Interviewer: The target is the coenzyme Q-binding protein COQ10 START domain-containing protein from Robiginitomaculum sp.

Target sequence: MSSRHVFRHMPFAADDLHNLAWEVLDYPKFINFITSVRILSSTQTTMRAEVRVRYKVLRESFITDVTRDLQTGEIFVKLARGPLRKLENNWRFHILSDGSTLLEFWVDYAFAVPWLGKIFKNKQARAEDTILNAFEARAKQRFNRVDDSNPISSTLAEEIKTLQRVTQ

Starting minibinder: MEEFPREFMDEFAREFGLSEERKNHPLDALLDIARLDAPKENGIPPTDESNQKYAGAPFVLMLVLNRIIKDAQ

A model of the two together, with the target as the first chain:
């Protein structure tokens, strides 16, 4: 079992990033190990989705239940069926004072074979970075920046540090 | 102990450059690949292109290994 929070400053509006994360049918277009996503059922705030993944000849699939809070923009994902004993993850979109977003992503997982968790822990950060890099690259393709050409100010940097402390 | 389809092991060995000896030890081969930290081989930090090249390896490989080992138990 492993859990970790990742924070990424992104110069995009929180609503835009929320919509990007919610639109799971778009994922195969920009997350290279996802080959397809099928929505099995949905409402305005929930969906059940089948995700198929591939690396070369290696293939797996899993079904997730996804919910969102329309007030906060938070997205929660829970494994409904798949090879893991547990998979939960969460997207939070913290609006910063300049209109940009501090994206928070966390995942809590457990393999059915526990010692595999120890091996994956050494690779987890790279897998998370890959997803978040792809997510940010897709956002750059789709949305207008809200924080144009600035280094992060000392005030914004302090705001980010505060969020990292209180949300963990 | 674990039985893998021969076609899978042939394709797997070709994709990862495994020797014929390694094909007789498929779990060990899969575990070695799961431990592989590719961009580090040259001492260069991962890049966006390098991340894309290896993006699915740890996640998908771990999912596949987890299922195969669990099913063998």
């Amino acid at each position: 079992m492993s859990s970790r929070h990742v924070f990424r400053h992104m110069p995009f509006a929180a609503d835009d990033l929320h919509n990007l994360a919610w639109e799971v049918l778009d994922y195969p277009k920009f997350i290279n190990f996802i080959t397809s996503v099928r929505i099995l059922s949905s409402t305005q705030t929930t969906m059940r989705a089948e995700v198929r993944v591939r690396y070369k000849v290696l293939r797996e699939s899993f079904i997730t239940d996804v919910t969102r809070d329309l007030q906060t923009g938070e997205i929660f994902v829970k494994l409904a069926r798949g090879p893991l004993r547990k998979l939960e993850n969460n997207w939070r979109f913290h609006i910063l004072s300049d209109g940009s977003t501090l994206l928070e992503f966390w995942v809590d997982y457990a393999f059915a074979v526990p010692w595999l968790g120890k091996i994956f822990k050494n690779k987890q950060a790279r897998a998370e970075d890959t997803i978040l890099n792809a997510f940010e690259a897709r956002a750059k393709q789709r949305f207008n920046r809200v924080d144009d050409s600035n280094p992060i100010s000392s005030t914004l940097a302090e705001e980010i540090k505060t969020l990292q402390r209180v949300t963990q | 102990m674990e039985e893998f389809p021969r076609e899978f092991m042939d394709e797997f060995a070709r994709e990862f450059g495994l020797s014929e000896e390694r094909k007789n030890h498929p779990l060990d081969a899969l575990l070695d690949i799961a431990r592989l930290d590719a961009p580090k081989e040259n001492g260069i930090p991962p890049t966006d292109e390098s991340n894309q090249k290896y993006a699915g390896a740890p996640f998908v490989l771990m999912l596949v290994l987890n299922r195969i080992i669990k099913d063998a138990q």

Designer: All structures and binding effects here are computed estimates that experiments would have to confirm.

Interviewer: What's the verdict on F12W/R35W/D48S/N66M in the binder?

Designer: Unfavourable, with weaker predicted binding and no reliable pose. The binder's third-helix N66 hydrogen-bonds to the backbone of target P83, A112 and V113, which methionine's side chain cannot do. That may matter, though the tryptophans also alter contacts with target V57, L58 and I119.

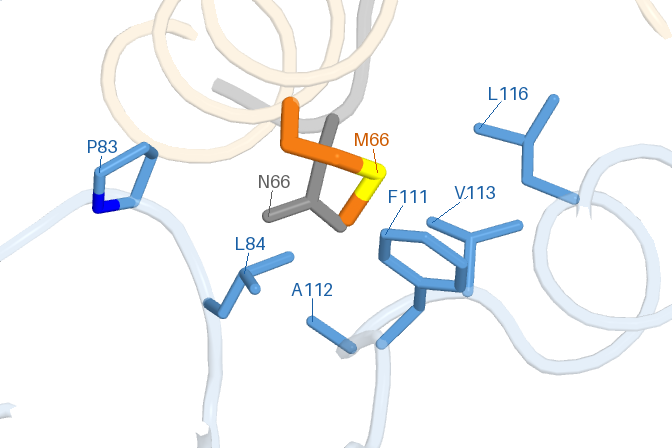
N66M near target P83, A112 and V113, with the old side chain gray, the new one orange and target residues blue. Throughout, dashed lines are the polar contacts of just the one model drawn; the text follows the consensus of the predictions, so the two can differ.

Interviewer: Which direction does binding move with E15R/L63A?

Designer: Downward in the prediction, with placement uncertain. Arginine reverses the charge that pairs with target K56, while alanine shortens a leucine resting against target E60, P83 and L84. Either could contribute.

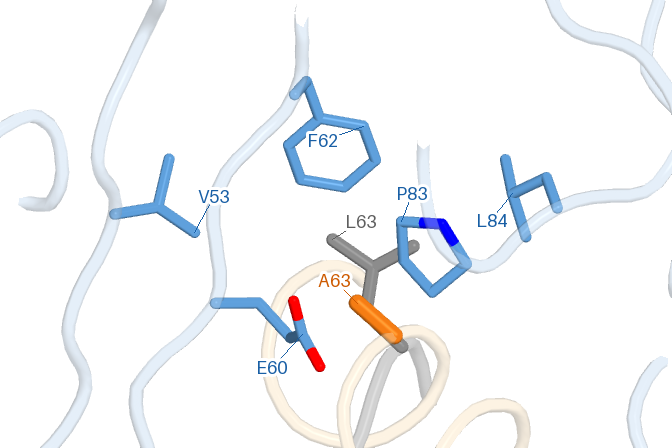
L63A beside target E60, P83 and L84.

Interviewer: If the binder carried N51P/A55P/A57E/R67S, would binding get stronger?

Designer: No, it is expected to weaken, and no dependable complex emerges. Serine cannot keep binder R67's salt bridge to target E60. The prolines may also disrupt the third helix, since they lack a backbone hydrogen-bond donor.

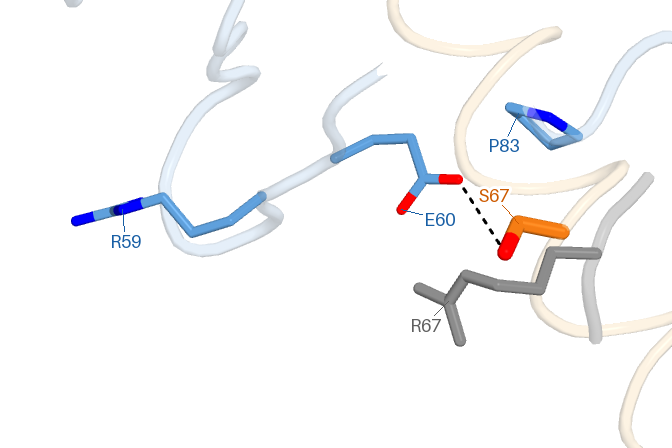
R67S near target R59, E60 and P83.

Interviewer: Tell me whether E15F/A34W affects binding.

Designer: It seems to: predicted binding weakens, without a settled pose. Phenylalanine gives up the charge pairing with target K56, and tryptophan adds considerable bulk where alanine only grazes target I119 and K123.

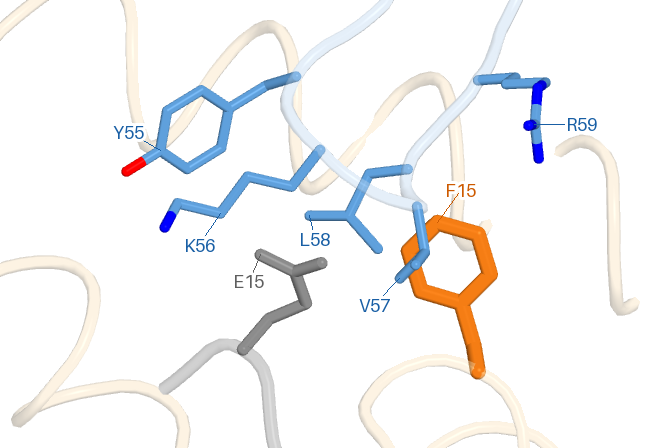
E15F near target K56 and V57, with the variant laid onto the earlier pose.

Interviewer: Is L36F/G56A a gain-of-affinity variant?

Designer: No, predicted affinity falls and the pose is doubtful. Binder L36 bonds to target K123 through backbone, which phenylalanine could preserve. Binder G56 sits near target F33 and Y55, where even a methyl might crowd, but the contacts give no clear explanation.

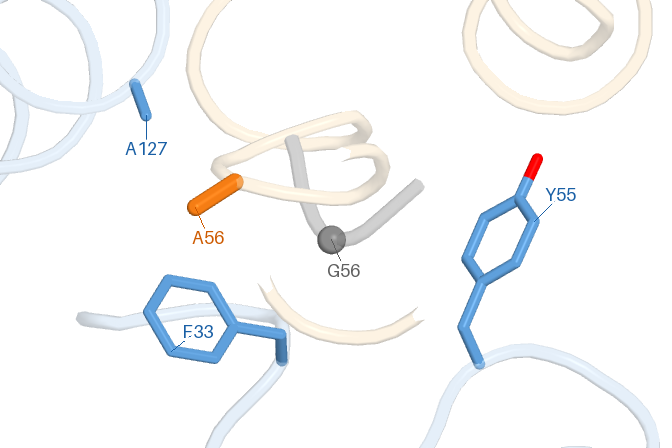
G56A beside target F33, Y55 and A127.

Interviewer: I only have budget for improvements. Does L30F/K53A/P58F/K70L qualify?

Designer: It qualifies; predicted binding goes up, making this the running best. In the third helix, phenylalanine 58 keeps proline's contacts with target F120 and K123 and adds I119, plausibly suiting that greasy patch. Binder L70 meets target A112 as lysine did, A53 makes only glancing contact, and F30 has no steady partner. The binder's first helix loses contacts with target V57 and L58 and picks up W115. No single replacement can take the credit.

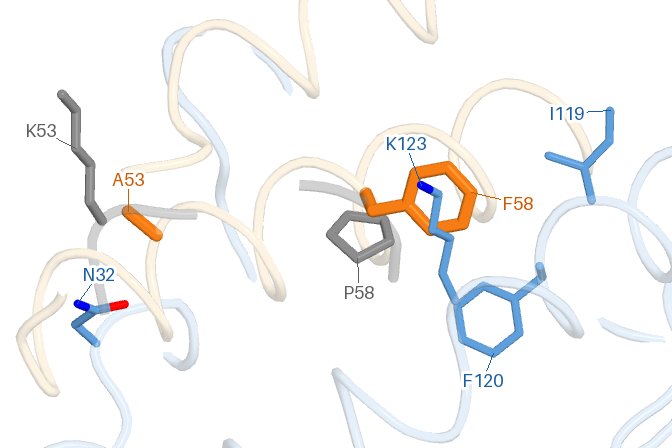
P58F and K53A with target N32, I119, F120 and K123.

Interviewer: What's the verdict on Q52I/G56L, on that new background?

Designer: Strongly unfavourable for predicted binding, with no trustworthy pose. Binder Q52 hydrogen-bonds to the backbone of target F30 and N32, which isoleucine's side chain cannot do. Leucine may also be too large for the glycine's place beside target F33 and Y55.

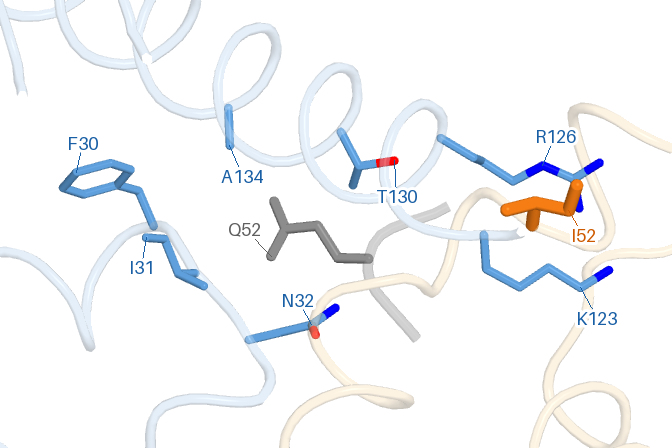
Q52I near target F30, N32 and T130, with the variant laid onto the earlier pose.

Interviewer: Which way does binding move with F4V/L27I/G56S/V60W?

Designer: Sharply downward in the model, which cannot place the binder reliably. Binder V60 nestles against the target strand residues V53, R54, Y55 and L58, where tryptophan may not fit. The replacements at binder 4 and 27 also reshape side chains touching target W115.

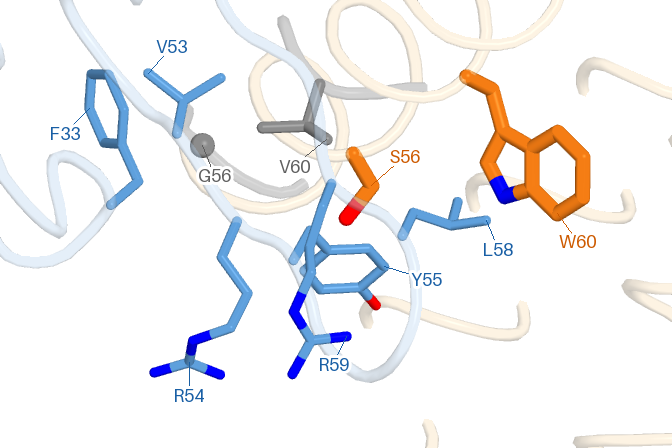
V60W and G56S near target F33, V53, Y55 and L58, with the variant laid onto the earlier pose.

Interviewer: Would D37W/Q52Y/F59V/N66W make binding stronger?

Designer: No, it is predicted to weaken greatly, leaving the pose unresolved. Large rings replace three hydrogen-bonding residues: binder D37 at target Y55, and binder Q52 and N66 at the target backbone. Valine also shrinks the side chain facing target F33, F62 and F120. Lost bonds and poor fit are both plausible causes.

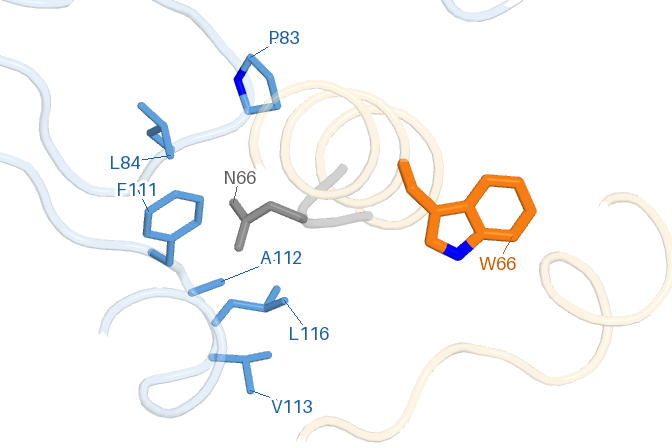
N66W near target P83, F111 and A112, with the variant laid onto the earlier pose.

Interviewer: Tell me whether F58S/F59M affects binding.

Designer: It doesn't appear to in the prediction, so the running best stands. Serine only brushes target F120 and K123, while flexible, hydrophobic methionine keeps target F33 and F120 and trades F62 for I131. Binder E15 regains its salt bridge with target K56. Those changes may offset one another, but the ring at binder 58 seems dispensable here.

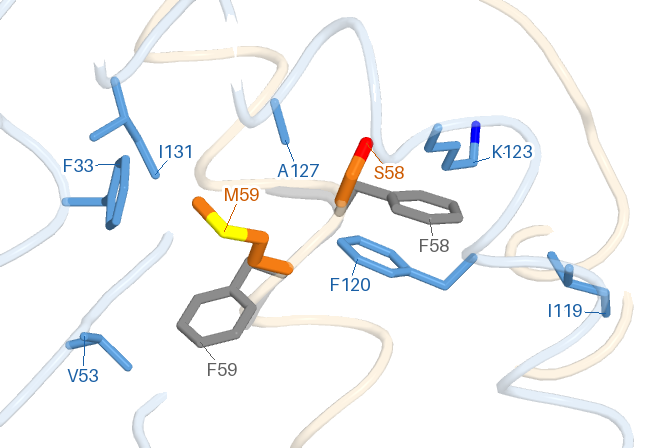
F59M and F58S with target F33, F120, K123 and I131.

Interviewer: Is Q52L/Y54D/F58W/V60W a gain in affinity?

Designer: No, computed affinity drops steeply, and the arrangement is uncertain. Binder 52 again loses its hydrogen-bonding amide, and aspartate removes the tyrosine that bonds to target K123 and leans on R126. Two tryptophans could also overfill the interface.

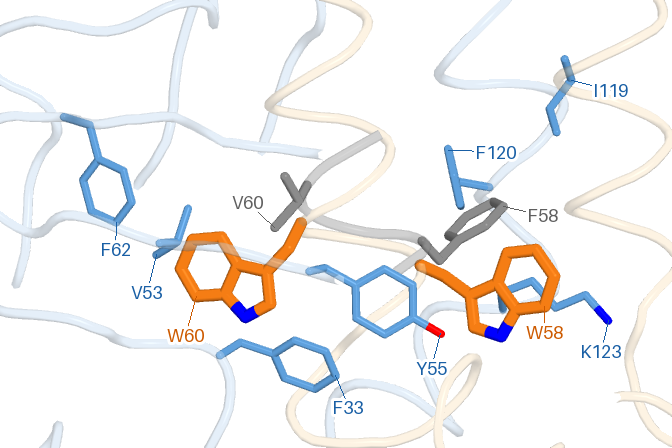
F58W and V60W with target V53, Y55, F120 and K123.

Interviewer: Does E49Y/V60F qualify as an improvement?

Designer: It doesn't; expected binding goes far down, with no convincing pose. Binder E49's bond to target N32 involves backbone and might survive tyrosine, so I suspect crowding at binder 60, against target V53 and Y55. Each variant with a ring there fares badly, though none tests it alone.

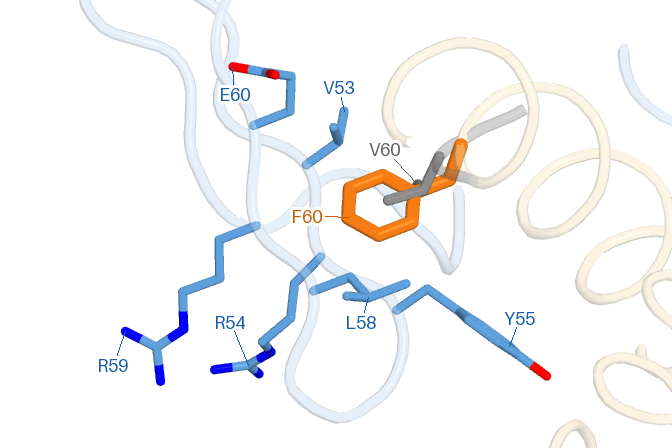
V60F beside target V53, R54, Y55 and L58.

Interviewer: What's the verdict on E15R/I69E?

Designer: Favourable: predicted binding improves, and this becomes the running best. Binder 15 goes from touching target V57 to skimming W115, while glutamate 69 meets target V113 as isoleucine did. These contacts don't explain the gain. E15R also appears in the earlier, weaker variant, but there it comes with L63A and breaks a salt bridge that this background already lacks.

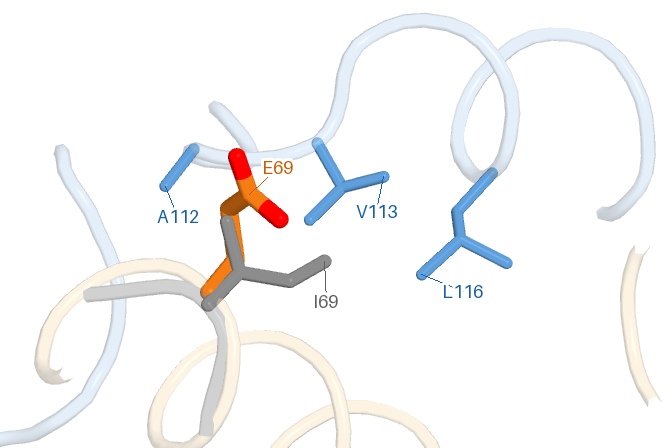
I69E near target A112, V113 and L116.

Interviewer: Which direction does binding move with P5A/P46V?

Designer: Strongly upward in the prediction, giving a new running best. Neither new residue touches the target steadily, and of the prolines only loop residue 46 grazes it, at R126. The gains lie elsewhere: binder F8 meets target L116, binder P26 meets target L58, and binder D28 pairs with target K56. Removing the prolines may let the first helix and the loop settle differently.

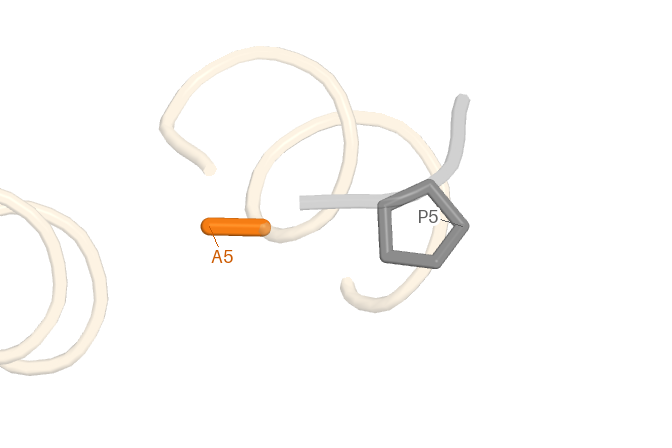
P5A, with the old binder laid onto the new pose and no target residue close enough to draw.

Interviewer: If the binder carried F8H/F58H, would binding get stronger?

Designer: No, it is modelled as much weaker. Binder F8 lies on target W115, L116 and I119, whereas histidine finds no steady contact. At binder 58, contact with target F120, K123, Q124 and A127 shrinks to F120 alone. Polar histidine probably suits these surfaces poorly. The earlier tolerance of serine at 58 points toward F8, although that background differs.

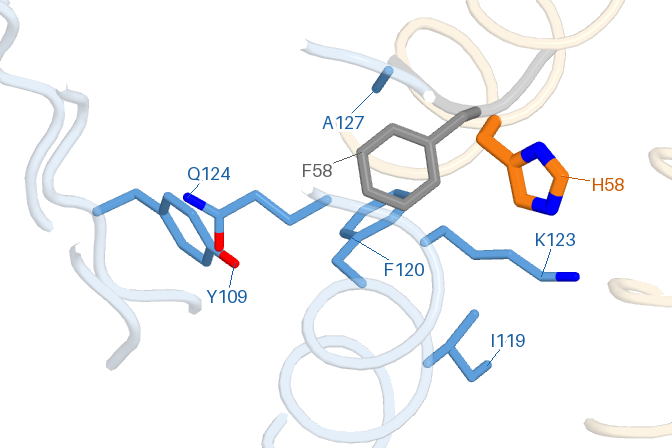
F58H with target F120, K123, Q124 and A127.

Interviewer: Tell me whether A29P/N51D/A57F/L61R affects binding.

Designer: It seems to: predicted binding weakens severely, and no pose is dependable. Both alanines sit against target Y55, where proline could distort the second helix and phenylalanine could clash. Arginine brings charge to a hydrophobic contact with target F120, and aspartate brings it next to target T130.

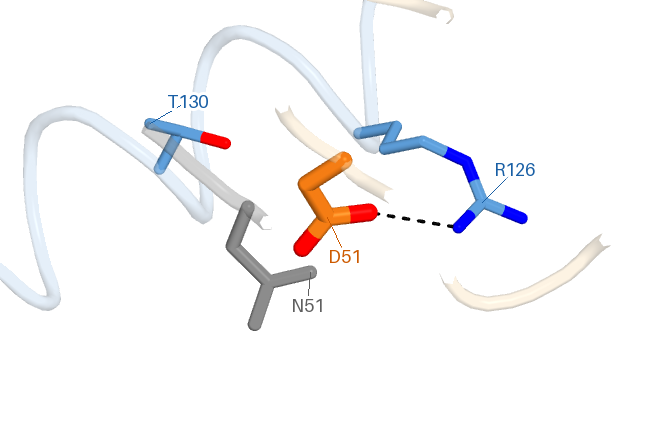
N51D near target R126 and T130.

Interviewer: Is Q52A/Y54H/R67M/L70A a gain in affinity?

Designer: No, predicted affinity falls heavily and the binder shifts. Position 52 loses its bonds to the target backbone, and 54 leaves target K123, R126 and A127. Methionine 67 touches target A127 instead of pairing with E60, while alanine 70 leaves target P83 and A112. Removing anchors at both ends of the third helix probably lets it move.

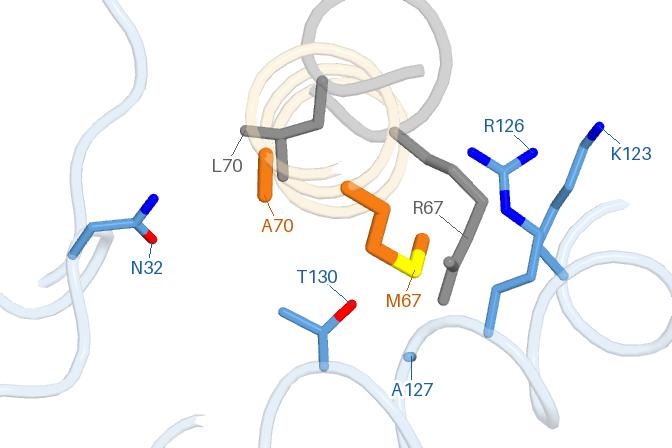
R67M and L70A near target N32 and A127, with the old binder laid onto the new pose.

Interviewer: Would D32E/N51S/M62F/L63F earn a place in my budget?

Designer: It wouldn't; computed binding goes far down. Longer glutamate 32 still touches target Y55 but loses aspartate's hydrogen bond to it and the salt bridge to K56. Serine 51 keeps target T130. Phenylalanine 62 adds target L116 and I119 to F111 and F120, while phenylalanine 63 keeps target E60, P83 and L84 but loses F62. The extra packing apparently cannot make up for the losses, or the rings fit poorly.

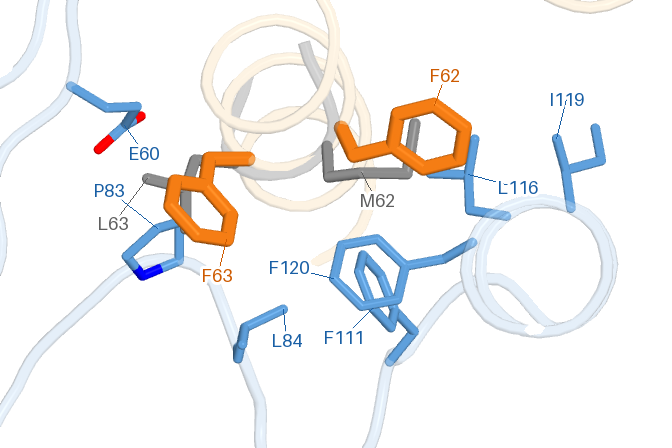
L63F and M62F with target P83, L84, F111 and F120.

Interviewer: Which design comes out best overall?

Designer: The one carrying P5A/E15R/L30F/P46V/K53A/P58F/I69E/K70L. It is predicted to bind far better than the start, with a confidently modelled interface.

Its sequence is: MEEFAREFMDEFARRFGLSEERKNHPLDAFLDIARLDAPKENGIPVTDESNQAYAGAFFVLMLVLNRIELDAQ

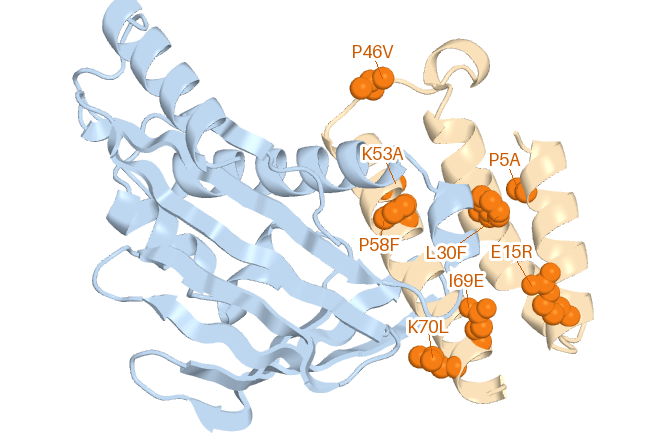
The final complex, with the target pale blue, the binder pale orange and side chains that differ from the start as orange spheres.

Interviewer: What does this target want from a binder?

Designer: The predictions favor a third helix with a hydrophobic face and polar anchors. That means compact V60 against target V53 and Y55, and nonpolar residues at binder 59 and 61 to 63 against target F33, F120, F111 and L84. The binder's Q52 and N66 amides bond to the target backbone, and its R67 pairs with target E60.

Around that helix, they favor binder F8 on the target's W115 patch and binder F58 by target F120, though 58 shows some tolerance. Binder aspartates 28 and 32 meet target K56, and aspartate 37 meets target K123 and R126. Alanine at binder 5 and valine at 46 are preferred, as a pair, over prolines.

They disfavor enlarging binder G56 or V60, stripping the polar anchors, and putting polar groups in place of binder F8 or L61. Every variant combines replacements, so these preferences for individual positions remain inferences.